# Side-chain requirements of a minibinder for FlgC

The starting design was a helical minibinder of 71 residues, modelled with its first two helices against a largely nonpolar, helical surface of the bacterial flagellar basal-body rod protein FlgC.

Target sequence: MGAFDIFKISASGMKAQRARMDIVASNLANVQTTSTEEGGPYRKKDVVFKAVDVSDDKTFSGTLSKKVEGVNVETVKESDKPFQIVYNPSHPDANSEGYVTFPNVNLMEEMTDMTAATRAYEANVNVLSTTKDMFLKTLELIK

Starting design: MSKKSKKKLKQRLVRVAFRTLLQMLEEVRKSPDPELRRIARKFFREAIKLLRELDKKKAKILERRFKEVFR

The predicted pose of the binder on its target:
Amino acid sequence: MGAFDIFKISASGMKAQRARMDIVASNLANVQTTSTEEGGPYRKKDVVFKAVDVSDDKTFSGTLSKKVEGVNVETVKESDKPFQIVYNPSHPDANSEGYVTFPNVNLMEEMTDMTAATRAYEANVNVLSTTKDMFLKTLELIK
Amino acid sequence: MSKKSKKKLKQRLVRVAFRTLLQMLEEVRKSPDPELRRIARKFFREAIKLLRELDKKKAKILERRFKEVFR
């Protein structure tokens, strides 16, 4: 695995985790959004990741091509989880029976995911920084 | 190893390093991540300084590309 491959892996990881953080932030900001312009409550968004080949060595003889995989956001989809229904007849969006439909966002799960995404982002930054330092030292040794 | 062999090896290592730096810089150009770009800017400034001591022509090319990416 060369220095460029490590660079690409960490860069793709940073991009993926930033996208995840942005989606989690949107879910958190809308945890109590019972009415949207599209109608009905805000629906939780999930990030779908996929592995991506970051190796540029496509001319390798084909007998043993080591795939170096990064991560990419494939899509952002709306969650299949059912909305939360809460009895609160005083709420402006309560129906005739006194029930309010809240987003399918679990606050604790979203906060945990934000922490995980932040730590994953930081880990990629650390790998990037280490790769940078090693490359500069290699250049220094050439002279 | 002879002096000629050491010089040829050094030239090959510089060529590989230069090519790698250009590849890395292209990945930075594609990325909107401000933290990646901040780390990369500092990295390439240092890499250009070191490359000047090894191959001034390649360093000028890299510096030109660097300025285009961080305009």
């Amino acid at each position: 695995m060369g220095a460029f491959d490590i660079f690409k892996i960490s860069a793709s990881g940073m991009k993926a985790q930033r996208a995840r953080m942005d989606i989690v932030a949107s879910n958190l900001a809308n945890v109590q959004t019972t009415s949207t312009e599209e109608g009905g409550p805000y629906r939780k968004k999930d990030v779908v990741f996929k592995a991506v080949d970051v190796s540029d060595d496509k001319t390798f003889s084909g007998t043993l091509s080591k795939k170096v995989e990064g991560v990419n956001v494939e899509t952002v989809k709306e969650s299949d989880k059912p909305f939360q229904i809460v009895y609160n007849p005083s709420h402006p969006d309560a129906n005739s029976e006194g029930y309010v439909t809240f987003p399918n966002v679990n606050l604790m799960e979203e906060m945990t995911d934000m922490t995980a995404a932040t730590r994953a982002y930081e880990a990629n930054v650390n790998v990037l920084s280490t790769t940078k330092d090693m490359f500069l030292k290699t250049l220094e040794l050439i002279k | 190893m002879s002096k000629k062999s050491k010089k040829k090896l050094k030239q090959r290592l510089v060529r590989v390093a230069f090519r790698t730096l250009l590849q890395m810089l292209e990945e930075v150009r594609k990325s909107p991540d401000p933290e990646l770009r901040r780390i990369a800017r500092k990295f390439f400034r240092e890499a250009i300084k070191l490359l000047r001591e090894l191959d001034k022509k390649k360093a000028k090319i890299l510096e030109r590309r660097f300025k285009e990416v961080f305009r």

The middle of binder helix 1 covered target Phe4, Phe7 and Phe135, while helix 2 ran from target Leu128 to Lys143. Between them, the binder's loop approached target Arg18 and Tyr121. Every structure and binding outcome described here was computed, and none was measured. Each variant was made from, and compared with, the best design so far, termed the baseline. Mutations always refer to the binder.

## 1. V28M and D33W

Val28 in helix 1 touched target Phe7, while loop residue Asp33 formed a salt bridge with target Arg18 and a hydrogen bond with Tyr121. Predicted affinity decreased sharply, and the variant could not be placed reliably. Lost polar pairing or added bulk could have been responsible.

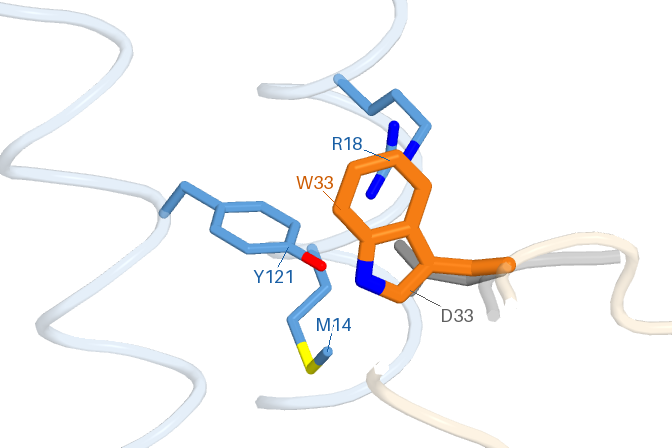
D33W overlaid on the earlier pose near target Met14, Arg18 and Tyr121, with the old side chain gray, the new one orange and target residues blue. Only one of the repeated predictions is pictured each time, with dashes for its possible hydrogen bonds; the description keeps to bonds found in a majority of the models.

## 2. E35L

Glu35, early in helix 2, rested against target Met14. The calculation disfavored its replacement. Leucine met target Tyr121 and Val125 instead, so new nonpolar contacts were not enough, perhaps because this site suited a polar residue.

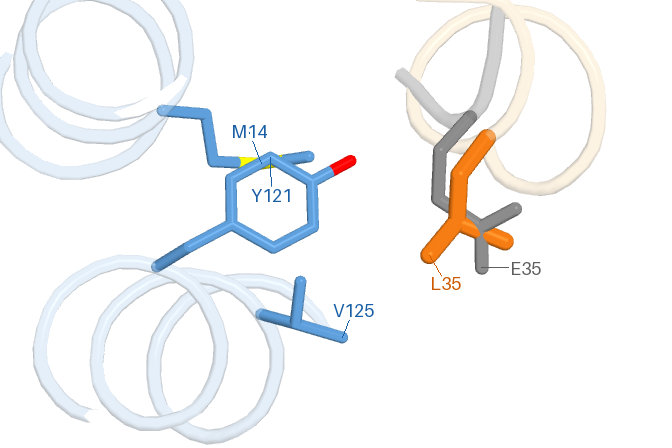
E35L with target Met14, Tyr121 and Val125.

## 3. F43V

Phe43 in helix 2 lay across target Lys132, Phe135 and Leu136. With valine, the modelled interaction got weaker. Only the Lys132 contact remained at this position, and binder Val28 left target Phe7. The short, β-branched side chain probably lacked the necessary reach.

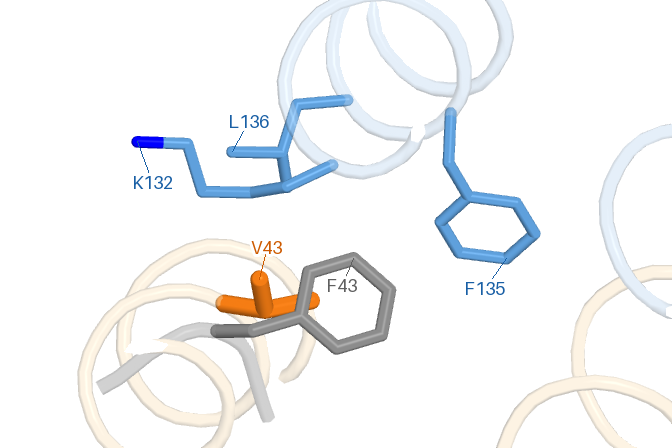
F43V with target Lys132, Phe135 and Leu136.

## 4. L54E

Leu54, late in helix 2, contacted target Ile142 and Lys143. Glutamate was strongly disfavored by the calculation, and no dependable binding arrangement emerged. Placing a charge against isoleucine may have cost more than the nearby lysine could repay.

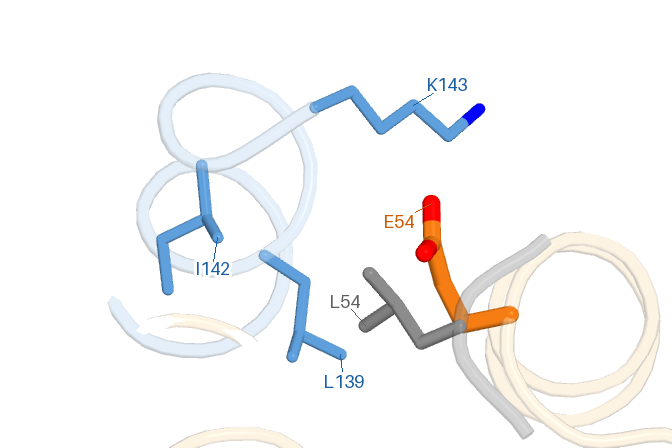
L54E with target Leu139, Ile142 and Lys143.

## 5. L36P

Leu36, near the start of helix 2, sat against target Leu128. Proline was expected to hurt greatly, and the docking was uncertain. It lacks leucine's reach and a backbone amide hydrogen, so both packing and helix geometry may have suffered.

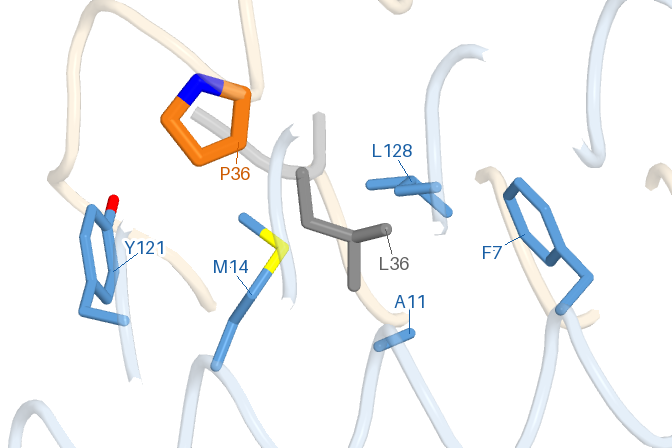
L36P with target Phe7, Ala11, Met14, Tyr121 and Leu128.

## 6. L21K and F43L

Leu21 in helix 1 and Phe43 both touched target Phe135, with Phe43 also reaching Lys132 and Leu136. A large decrease in predicted affinity followed, leaving the binder's position unresolved. Burying lysine beside an aromatic ring was a plausible cause, although this variant alone could not separate the mutations.

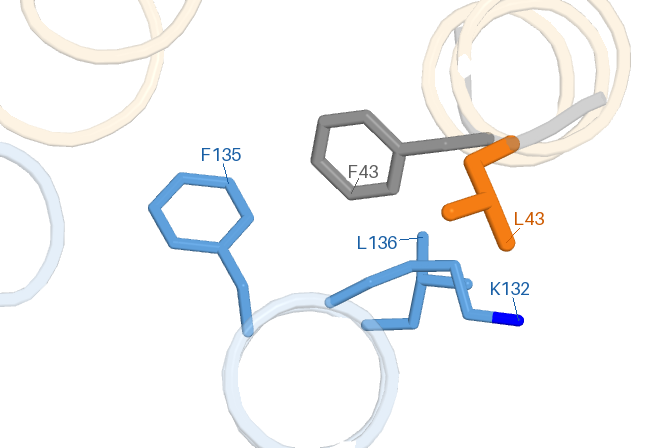
F43L overlaid on the earlier pose, with target Lys132, Phe135 and Leu136.

## 7. E27V and K58Y

Glu27 in helix 1 touched target Phe4, Phe7 and Lys8, whereas Lys58 in helix 3 had no persistent partner on FlgC. Predicted affinity increased, and both mutations entered the baseline. Val27 retained the phenylalanines but not Lys8, and Tyr58 remained off the interface. A nonpolar side chain plausibly suited those rings better than a carboxylate, but neither mutation was tested alone.

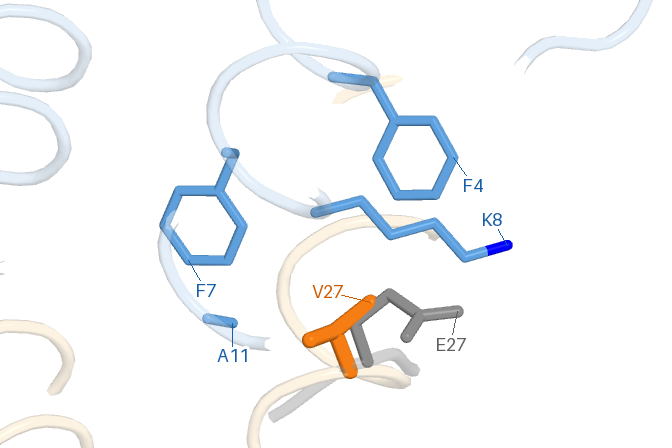
E27V with target Phe4, Phe7, Lys8 and Ala11.

## 8. V27A and L54K

Val27 covered target Phe4 and Phe7, and Leu54 adjoined Ile142 and Lys143. Changing both weakened the modelled interaction. Ala27 only grazed the rings, while Lys54 hydrogen-bonded to the backbone of target Glu140 and Ile142. Those bonds apparently failed to offset poorer nonpolar packing at either or both sites.

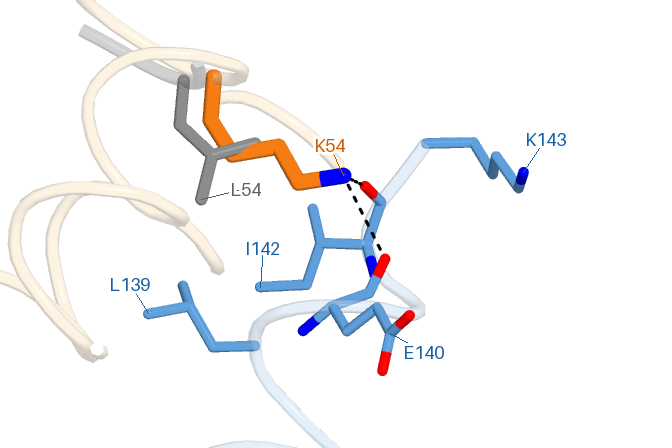
L54K with target Leu139, Glu140, Ile142 and Lys143.

## 9. K10D and L13F

Lys10 and Leu13 in helix 1 both leaned on target Ile142. The calculation heavily disfavored this variant. Asp10 made no lasting contact, although Phe13 kept Ile142 and added target Thr138. Losing lysine's long aliphatic stem or accommodating the ring may have been costly.

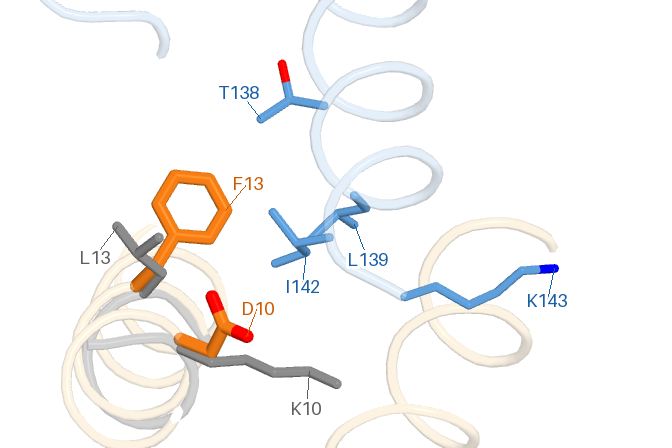
L13F and K10D with target Thr138, Leu139, Ile142 and Lys143.

## 10. K10M and V28M

Lys10 contacted target Ile142, and Val28 contacted Phe7. The modelled interaction became much weaker, with no trustworthy placement. Variant 1 had shared both V28M and this outcome, suggesting crowding near Phe7, though V28M was never isolated.

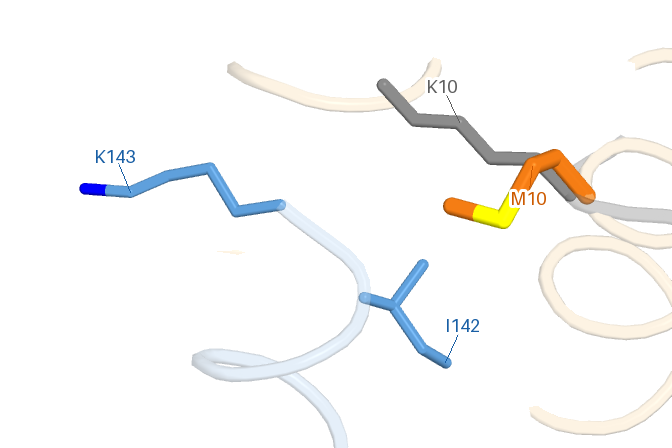
K10M with target Ile142 and Lys143.

## 11. V14T and L50K

Val14 in helix 1 brushed target Ile142, while Leu50 in helix 2 met Leu136, Leu139 and Glu140. Predicted affinity was essentially unchanged, and the baseline was retained. Thr14 remained peripheral. Lys50 preserved leucine's contacts, presumably through its aliphatic stem, and added a salt bridge to Glu140, while binder Lys10 lost Ile142.

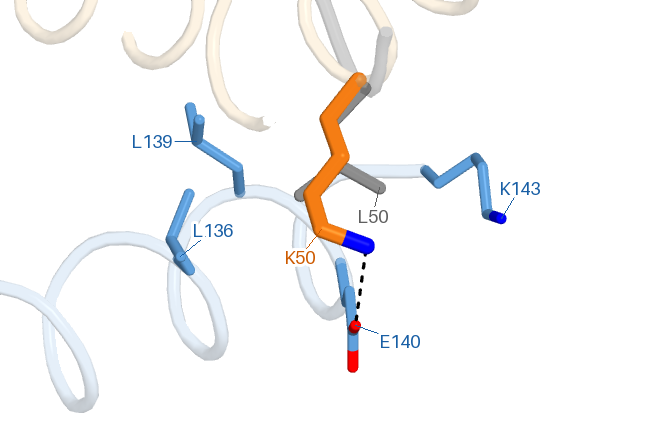
L50K with target Leu136, Leu139, Glu140 and Lys143.

## 12. M24A and E35V

Met24 in helix 1 spanned target Ala3, Phe4, Phe7 and Phe135, and Glu35 touched Met14. Together the mutations were expected to hurt substantially. Ala24 retained only Phe4 and Phe7, and binder Val28 and Ile39 also lost contacts. Val35 kept Met14 and added Tyr121. A cavity at position 24 was plausible, but a nonpolar residue at 35 had already been disfavored.

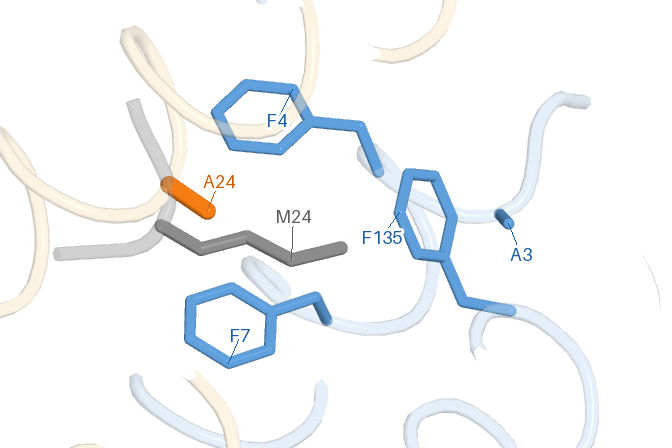
M24A with target Ala3, Phe4, Phe7 and Phe135.

## 13. L36V

Leu36 again started against target Leu128. Shortening it decreased predicted affinity steeply. Valine touched target Ala11 and Met14 instead, suggesting that leucine's reach, or its greater helix propensity, mattered more than hydrophobicity alone.

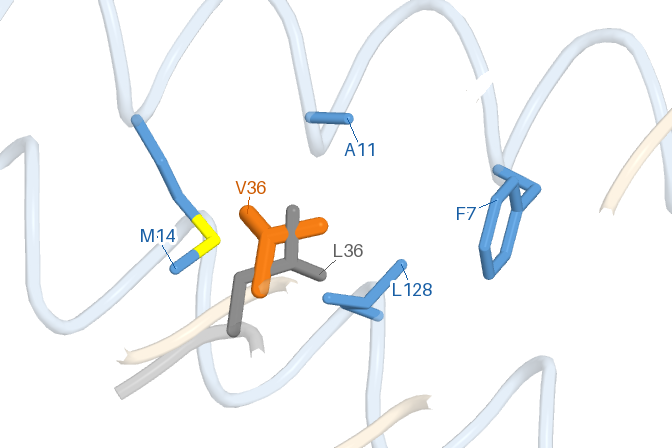
L36V with target Phe7, Ala11, Met14 and Leu128.

## 14. F43L

Phe43, in contact with target Lys132, Phe135 and Leu136, was now changed to leucine alone. The modelled interaction got stronger, and this variant became the baseline. Leu43 gave up Phe135 but, unlike valine, kept Leu136. Binder Leu36, Ile39 and Leu54 gained target Phe7, Ser129 and Leu139, respectively, while Met24 lost Phe135 and Leu50 lost Leu136. Leucine may have let helix 2 settle more closely. The result also pointed to L21K as the liability in variant 6.

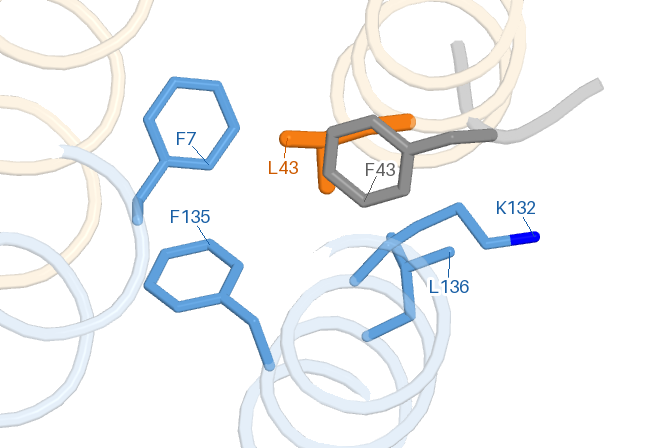
F43L with target Phe7, Lys132, Phe135 and Leu136.

## 15. K42E and E63K

Lys42 in helix 2 was at the fringe of target Lys132, and Glu63 in helix 3 had no regular target contact. These charge reversals were about neutral in the calculation and were not kept. Glu42 formed a salt bridge with Lys132, Lys63 remained uninvolved, and binder Leu54 lost target Leu139. Competition from water may have limited the bridge's value.

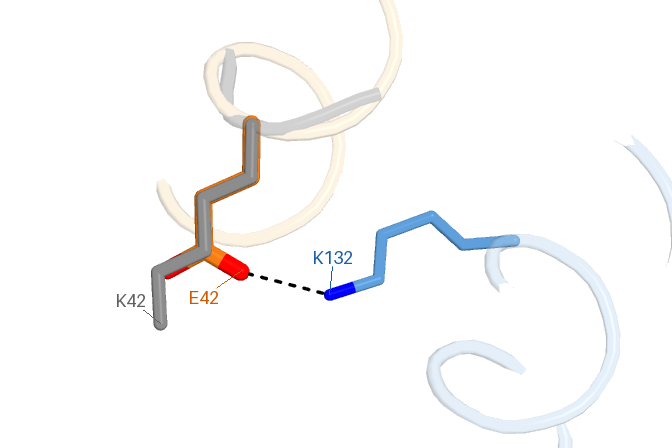
K42E with target Lys132.

## 16. M24F and I39F

Met24 contacted target Ala3, Phe4 and Phe7, while Ile39 in helix 2 met Leu128, Ser129 and Lys132. With both made aromatic, predicted affinity decreased. Binder Phe24 lost Ala3, and Phe39 exchanged Ser129 for Phe7. Binder Val27, Val28 and Leu36 all lost target Phe7, suggesting that the added bulk displaced existing packing.

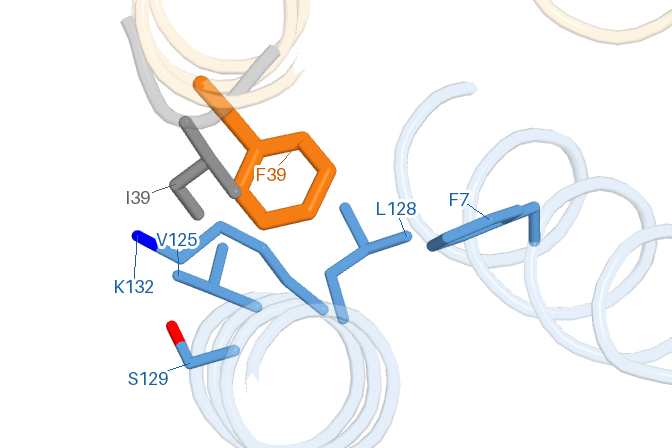
I39F with target Phe7, Val125, Leu128, Ser129 and Lys132.

## Final design and preferences of the target

Variant 14, carrying E27V, F43L and K58Y, was best overall. Its interface was modelled with confidence, and its predicted affinity was far above that of the starting design.

Final design: MSKKSKKKLKQRLVRVAFRTLLQMLEVVRKSPDPELRRIARKLFREAIKLLRELDKKYAKILERRFKEVFR

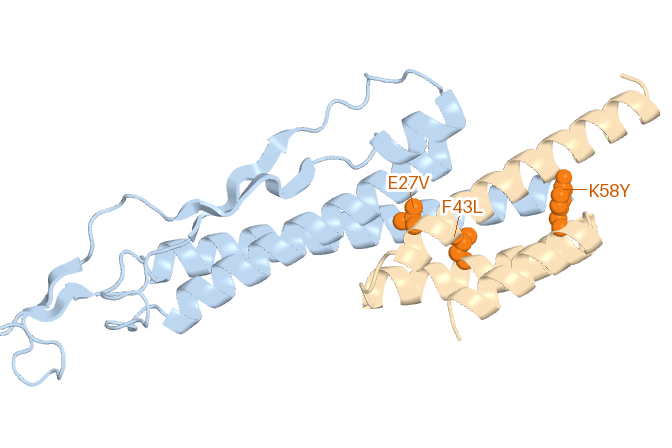
The final complex, with the target pale blue, the binder pale orange and side chains that differ from the start as orange spheres.

The predictions favored medium-sized aliphatic side chains at the core of the interface. Binder Met24, Val27 and Val28 covered the target patch around Phe4 and Phe7, and Leu21 met Phe135. Leu36, Ile39 and Leu43 followed the target from Leu128 to Leu136, while Lys10, Leu13 and Leu54 gathered around Ile142. Single mutations gave the clearest support to leucine at 36, 43 and 54 and glutamate at 35. Asp33 retained its hydrogen bond to target Tyr121, and Glu53 its salt bridge to Lys143.

The calculations argued against proline at 36, valine at 36 or 43, leucine at 35 and charge at 54, and probably against lysine at 21. Paired mutations gave more tentative warnings against alanine at 24 or 27 and extra bulk at 24, 28 or 39. Variants with new salt bridges from 42 or 50 brought no predicted gain, so well-fitted nonpolar packing appeared to matter more than added charge pairs.